# Shaping a minibinder for a phage head completion protein

The target was the phage head completion protein (GPL) from Desulfovibrionaceae.

Target sequence: MSFSAVSKGLSALIVAGDGWWPDLPVADFQQTYRLPQEYADVLLQDHLELAALWAHRQLEEWRQQREAEGCADLASVPKGALRLYRRAVFCHAKALLLAQFATVERREAARNDAKESPETYRQFYAWAQDAIADILGRTRADIELL

Starting minibinder sequence: DDDDEEEREILQEAIIFFQFLLKILGGDKASEEEFKVIIRILKDKVKEKGVNEEMFEELLAEIAQ

A model of the two together, with the target as the first chain:
């Protein structure tokens, strides 16, 4: 396996949770969504943080209901809520990264897009919204309207 | 010259991106914490390209009001 993908890309940074929302390691994001090495650790952390804040806002009332039902943290919520939450945040962060870098680094972004599946940030954005909808038991369109 | 044109292009793209990010987050429904992170992301990117990040940040703060 290419040693360059491991030597520089994996970060020790995390996006801290609050005890109910889990910590999100940047390394997990890097390993799940192959990212160009020129993406700095802090940039990845910032986009994960932004995506997590977005998800928390979408799920604020849902969390209150789960806490009222006695769930001490997200991991205690059944039916794959933790997995869906991580998918929502990572996909949203990937979408934000793709859109931002595609605009600013035109030539390099075009080459990176070819390697990174340059289809659109819209696909990852849609997948993030689908994951939120799955958690809520609703359609993606209902989430955007709310 | 070419440097001025490149700087203007960088600023224009960053502003478009800021507006796009705000739209995705629901515009004025975005939390104060979300705005702070967005501004931090864009400021760092503008700084990396050598553009005056303080002027860019002031512009974004005015638009975000």
């Amino acid at each position: 396996m290419s040693f360059s993908a491991v030597s520089k890309g994996l970060s020790a940074l995390i996006v801290a949770g609050d005890g109910w929302w889990p910590d999100l390691p940047v390394a997990d994001f890097q390993q799940t969504y192959r990212l160009p090495q020129e993406y700095a650790d802090v940039l990845l952390q910032d986009h994960l943080e932004l995506a997590a804040l977005w998800a928390h806002r979408q799920l604020e009332e849902w969390r209150q209901q789960r806490e009222a039902e006695g769930c001490a943290d997200l991991a205690s919520v059944p039916k794959g809520a933790l997995r869906l939450y991580r998918r929502a945040v990572f996909c949203h962060a990937k979408a934000l990264l793709l859109a931002q870098f595609a605009t600013v680094e035109r030539r390099e972004a075009a080459r990176n897009d070819a390697k990174e599946s340059p289809e659109t940030y819209r696909q990852f954005y849609a997948w993030a919204q689908d994951a939120i909808a799955d958690i809520l038991g609703r359609t993606r369109a209902d989430i955007e309207l709310l | 010259d070419d440097d001025d044109e490149e700087e203007r292009e960088i600023l224009q793209e960053a502003i478009i991106f800021f507006q796009f990010l705000l739209k995705i987050l629901g515009g004025d429904k975005a939390s104060e914490e979300e705005f702070k992170v967005i501004i931090r992301i864009l400021k760092d990117k503008v700084k990396e390209k050598g553009v005056n990040e303080e002027m860019f940040e002031e512009l974004l703060a005015e638009i975000a009001q």

All structures and changes in binding described here were computed, and none was measured at the bench.

## The middle of the binder's second helix

The first trial made the replacement V37F in the binder's second helix, where the valine rested against target residues E49 and L50. It was predicted to be strongly deleterious, and the starting design was kept. The variant could not be placed on the target with confidence, so its contacts are unknown. A likely explanation is that the space suited a compact side chain, and a phenyl ring could not fit without pushing the helices apart.

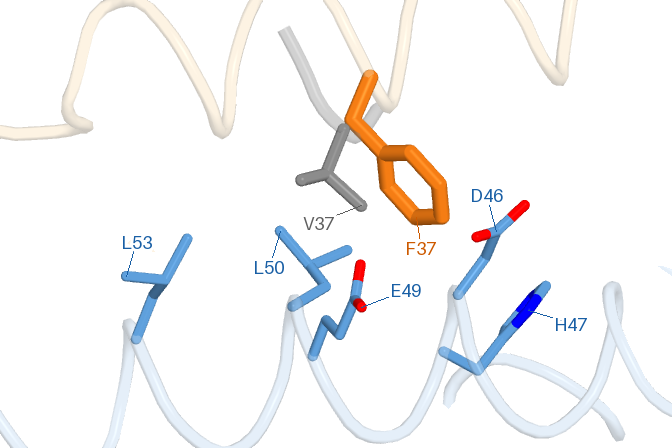
V37F near target E49, L50 and L53, with the old side chain in gray, the new one in orange and target residues in blue. The close-ups each come from a single predicted structure, whose polar contacts are dashed; the description keeps to bonds found in a majority of the models.

## The first helix and a distant loop

Next came I24L in the binder's first helix, where the isoleucine lay against the target's Y125. This replacement was predicted to be beneficial and became the best design so far. Leucine kept Y125 and also reached target L96 and Y121. The two side chains are the same size, but leucine branches one carbon farther from the backbone, which probably put its methyl groups where they could better fill this hydrophobic patch.

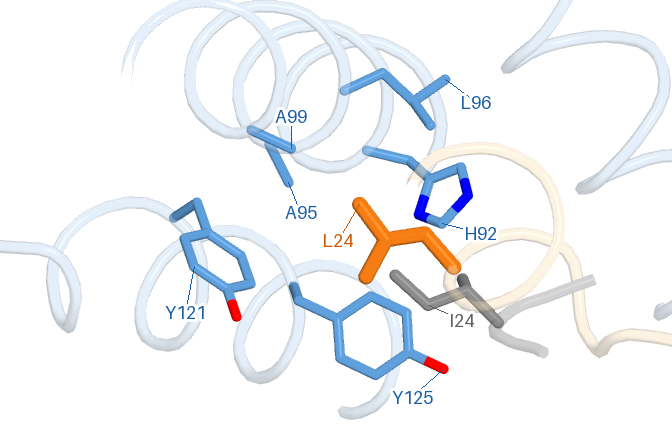
I24L with target L96, Y121 and Y125 among the surrounding residues.

On that background, the third trial tested L21F, about one helical turn away, where the leucine touched target L96. The prediction was that it would be beneficial, so it was carried forward with L24. The phenylalanine held on to L96 and extended to target H47, although the binder's F20 lost contact with target A99. There seemed to be spare room here, and a broad ring could cover more of it than leucine had.

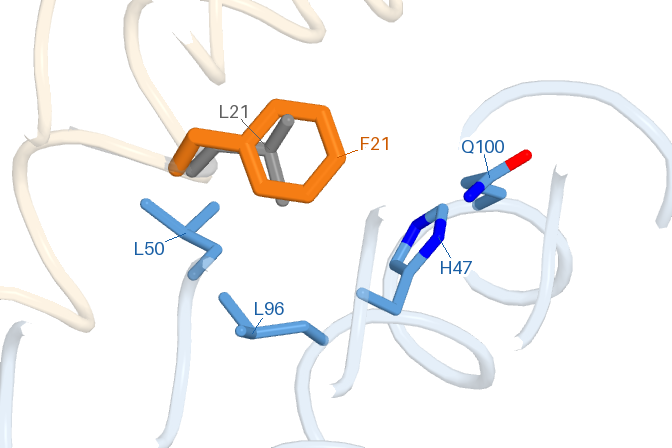
L21F beside target H47, L50, L96 and Q100.

V51L changed a binder loop residue that had no consistent contact with the target. It was predicted to be strongly deleterious and was discarded. The leucine made no lasting contact either, while far along the chain a backbone hydrogen bond between binder L24 and target H92 disappeared. The contacts do not explain so large an effect, though the loop may help set how the binder's own helices fit together.

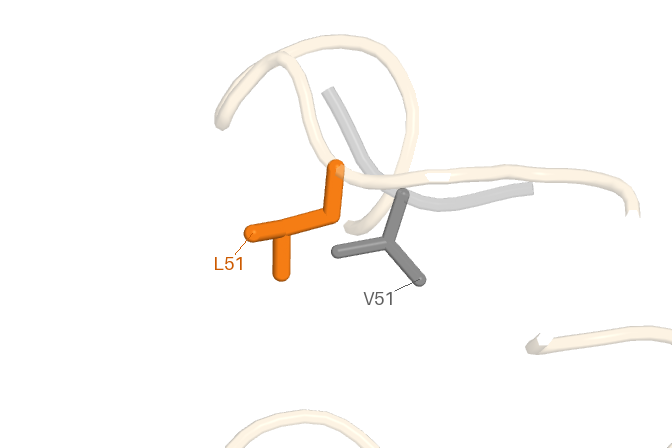
V51L, with no target residue near enough to be drawn.

Back on the first helix, F17I replaced a ring that sat against target Q100 and T103. The replacement was predicted to be beneficial, and the best design so far now carried I17, F21 and L24. Isoleucine kept only the contact with Q100. Elsewhere, however, binder F20 regained target A99, and binder E34 formed a hydrogen bond to the backbone of target W54. Removing bulk probably let the whole binder settle more comfortably, which mattered more than the contact given up.

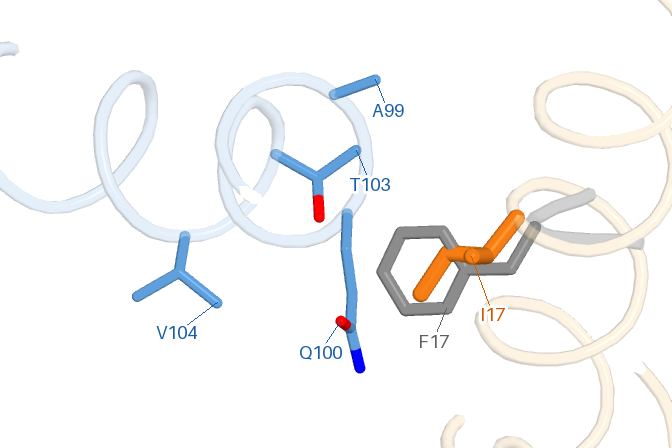
F17I alongside target A99, Q100, T103 and V104.

## The rim, from the connecting loop to the first helix

In the loop joining the binder's first two helices, K29E reversed the charge of a lysine that had a backbone hydrogen bond with target R57. It was predicted to be neutral, and the lysine stayed. Glutamate preserved that bond and added a salt bridge to R57. Exposed charges are already well served by water, which may be why pairing them brought no clear gain.

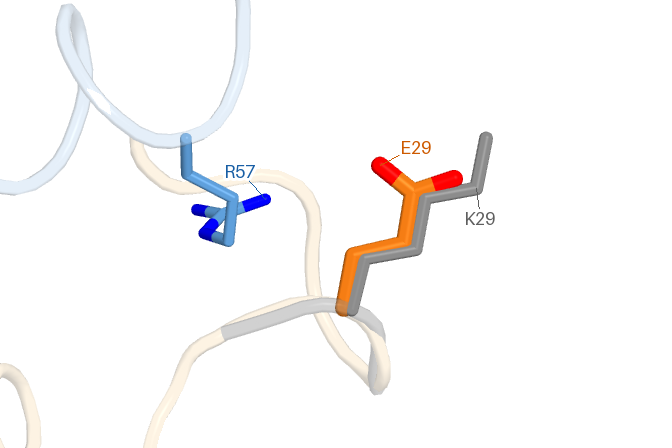
K29E next to target R57.

K23E made the same charge reversal on the first helix, at a lysine that only grazed target Y125. This replacement was predicted to be neutral and was not kept. The glutamate brushed Y125 just as lightly, suggesting that the position lay too far out on the rim for its charge to matter much.

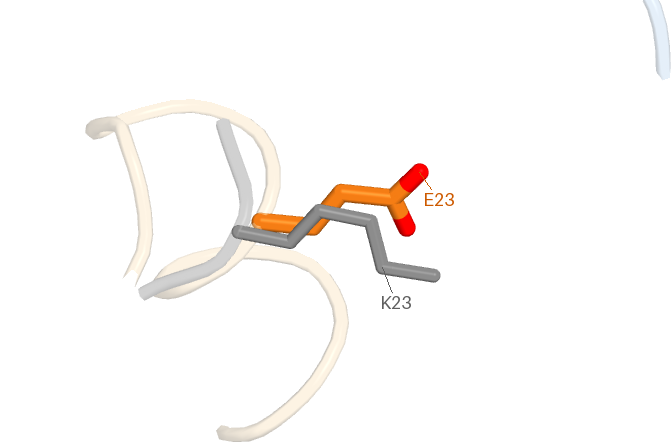
K23E, with no target residue within drawing range.

The eighth trial, I16E, put a charge in place of a binder isoleucine with no regular partner on the target. Predicted binding was essentially unchanged, so I16 remained. The glutamate made glancing contact with target T103, while binder E13 lost its salt bridge to target R107. Position 16 apparently did not need to be hydrophobic, and that salt bridge did not look essential on its own.

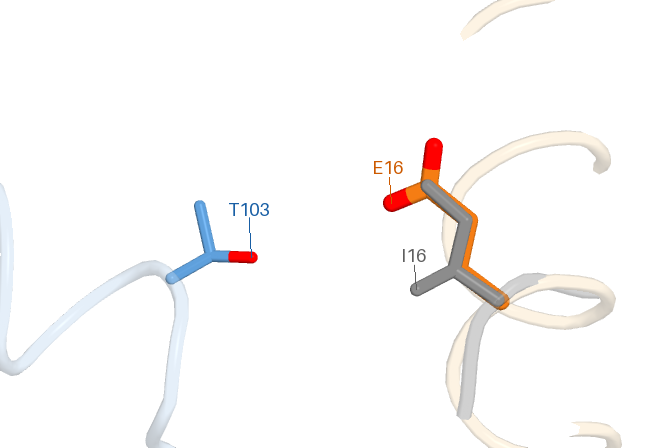
I16E near target T103.

K29I returned to the loop lysine and its backbone hydrogen bond with target R57. The replacement was predicted to be deleterious and was dropped. Isoleucine only skimmed R57, and both that hydrogen bond and the one from binder E34 to the target's W54 backbone were gone. Since lysine and glutamate both served here, a flexible, polar side chain probably suited the loop, whereas one branched close to the backbone may have shifted it.

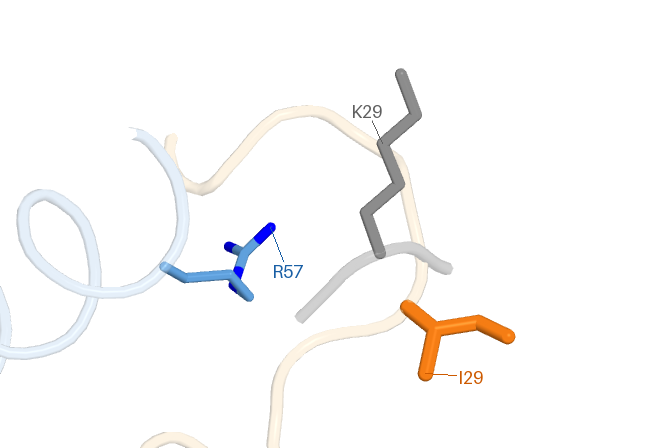
K29I beside target R57.

## The surface around target Q100

I17T exchanged the binder isoleucine lying against target Q100 for a smaller, more polar residue with similar branching. It was predicted to be neutral, leaving I17 in place. Threonine touched Q100 as well. With both residues tolerated and isoleucine favored over phenylalanine, modest size seemed to matter more than hydrophobicity on this partly polar surface.

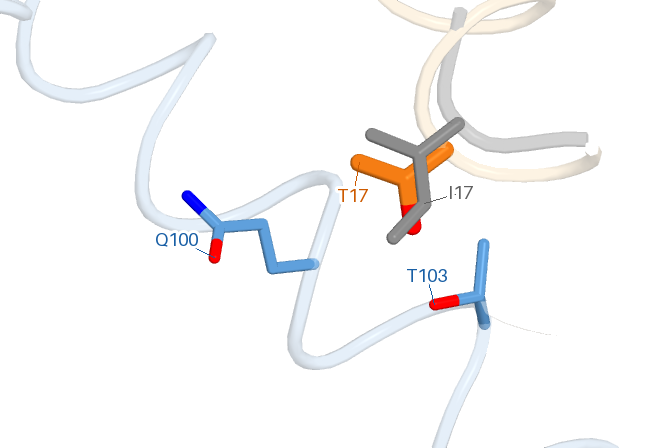
I17T facing target Q100 and T103.

F21Y added a hydroxyl to the binder ring, which in the best design so far nestled among target L50, L96 and Q100. The predicted effect was neutral, and phenylalanine was retained. Tyrosine hydrogen-bonded to target H47 and packed against H47, L96 and A99, no longer against L50 and Q100. The new bond may merely have repaid the cost of taking the hydroxyl out of water. The ring shared by both residues was probably the useful feature.

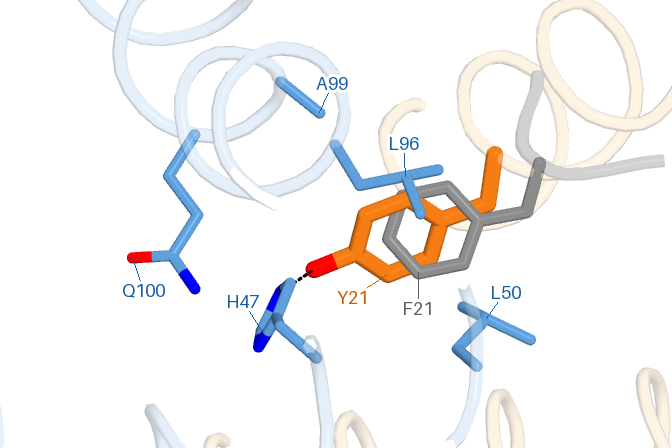
F21Y among target H47, L50, L96, A99 and Q100.

## Positions facing target R57, R107 and Y125

A30G removed the methyl group from a binder loop alanine that was just within reach of target R57. This was predicted to be deleterious, so the alanine stayed. Glycine remained in faint contact with R57, but binder E34 lost its hydrogen bond to the target's W54 backbone. Glycine gives a chain extra freedom, and it may have loosened the loop leading into the second helix.

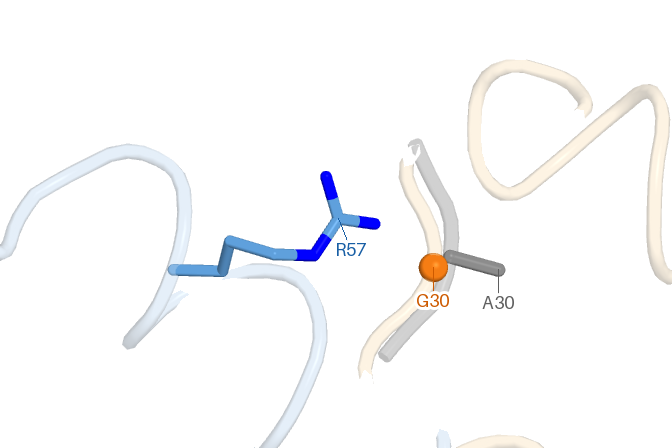
A30G close to target R57.

E13Y replaced a first-helix glutamate that hydrogen-bonded to target T103 and formed a salt bridge with target R107. The trial gave a deleterious prediction, and E13 was kept. Tyrosine lay against R107 and hydrogen-bonded to it, but the charge pairing and the bond to T103 were lost, as was the bond from binder E34 to target W54. Because losing the salt bridge had been tolerated with I16E, the missing T103 bond or the ring's bulk may have contributed.

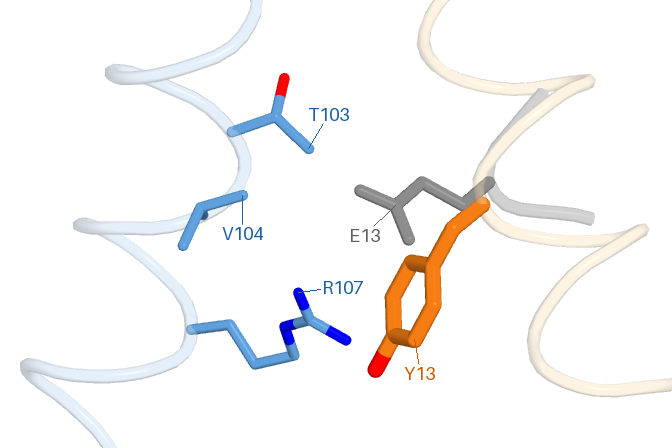
E13Y with target T103, V104 and R107.

With L24Q, a polar amide took the place of the binder leucine tucked against target L96, Y121 and Y125. It was predicted to be deleterious and was set aside. Glutamine still touched Y125 and gained a backbone hydrogen bond with it, but it no longer reached L96 or Y121. Binder E34 again lost its bond to target W54. A hydrogen bond was apparently a poor trade for well-shaped hydrophobic packing.

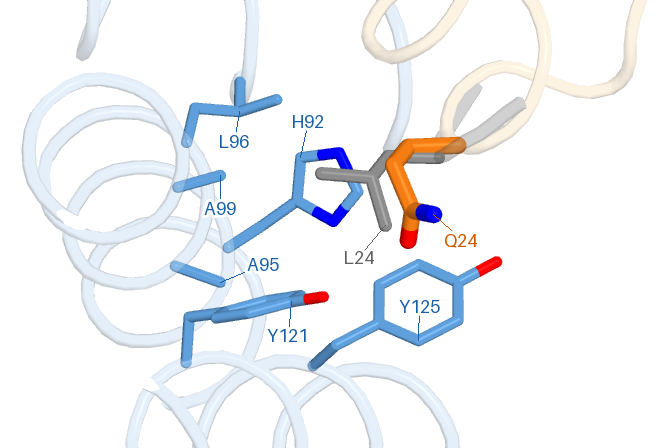
L24Q with target L96, Y121, Y125 and their neighbors.

A30E put a longer, acidic side chain on the loop alanine at the fringe of target R57. The replacement was predicted to be strongly deleterious and was not adopted. No reliable bound arrangement emerged, leaving no contacts to interpret. The nearby positive charge was evidently not enough to make glutamate welcome. Taken with the glycine result, this suggests a site that needed alanine's combination of small size and backbone restraint.

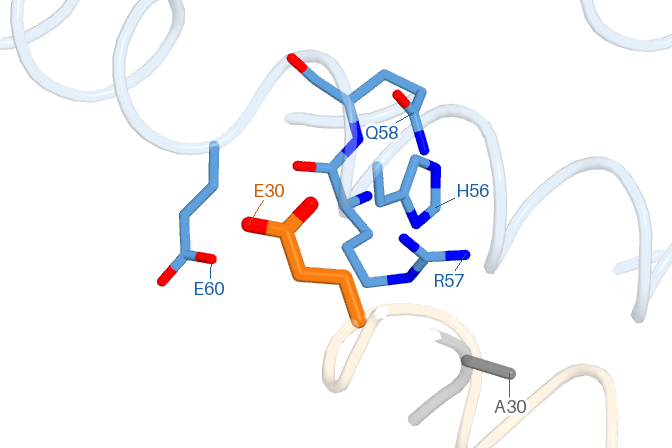
A30E laid onto the earlier design's pose, near target H56, R57, Q58 and E60.

## The second helix at target L53

E33D shortened a binder glutamate that leaned on target L53. It was predicted to be neutral, and E33 remained. Aspartate kept both the negative charge and the contact with L53, so the extra carbon seemed to contribute little.

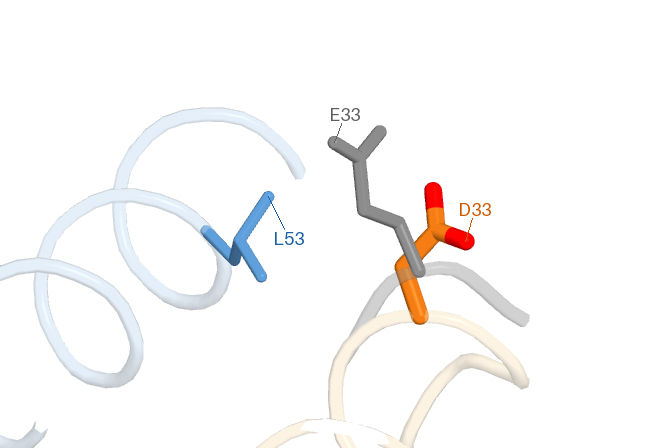
E33D against target L53.

E33F put an aromatic ring in place of that same glutamate on target L53. This was predicted to be strongly deleterious, and the glutamate stayed. The modelled complex was too uncertain to show where the ring went. Although a leucine looks like a natural partner for phenylalanine, the ring may have been too bulky, or this edge of the binder may have needed an acidic residue.

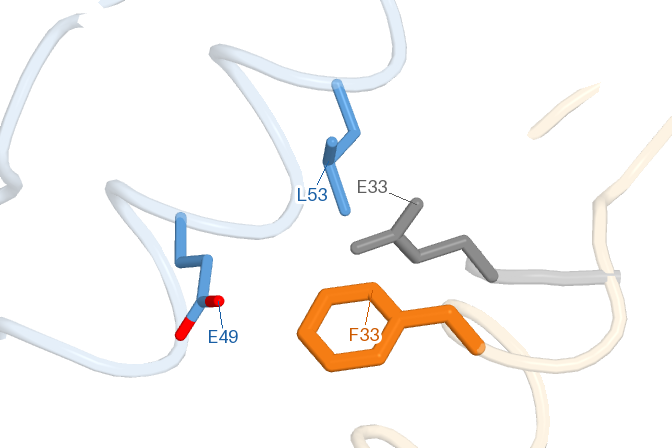
E33F near target E49 and L53.

## What this target wants from a binder

The best design overall combined F17I, L21F and I24L. It was predicted to bind far better than the starting design, with a confidently modelled interface.

Final minibinder sequence: DDDDEEEREILQEAIIIFQFFLKLLGGDKASEEEFKVIIRILKDKVKEKGVNEEMFEELLAEIAQ

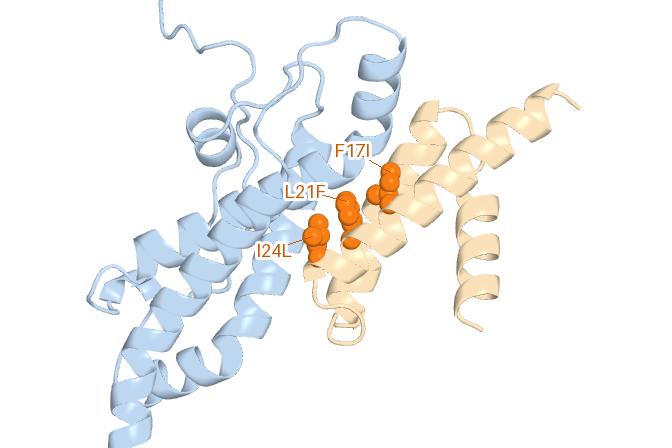
The final complex, with the target in pale blue, the binder in pale orange and the side chains that differ from the start as orange spheres.

The predictions favor a first helix whose side chains match the space available: a compact isoleucine or threonine at 17 against target Q100, a phenylalanine or tyrosine ring at 21 by target L96, and leucine at 24 against target L96, Y121 and Y125. On the second helix, they favor keeping the small V37 over target E49 and L50, and an acidic residue at 33 beside target L53.

At the edges, they favor E13 facing target T103 and R107, and a loop with lysine or glutamate at 29 and alanine at 30 near target R57. Binder positions 16 and 23 tolerated glutamate.

Other parts of the modelled interface were never varied. Binder F20, L25, I38 and I41 supplied hydrophobic packing, and binder R40 paired with target D46 and E49. Binder E34 paired with target R57, and its hydrogen bond to the W54 backbone vanished in several deleterious variants, perhaps as a sign of poorer seating.

The predictions argue against aromatic rings at binder positions 13, 17, 33 and 37, glutamine at 24, isoleucine at 29, glycine or glutamate at 30, and leucine at 51. Throughout, they rewarded a good fit of shape more than an added hydrogen bond or salt bridge.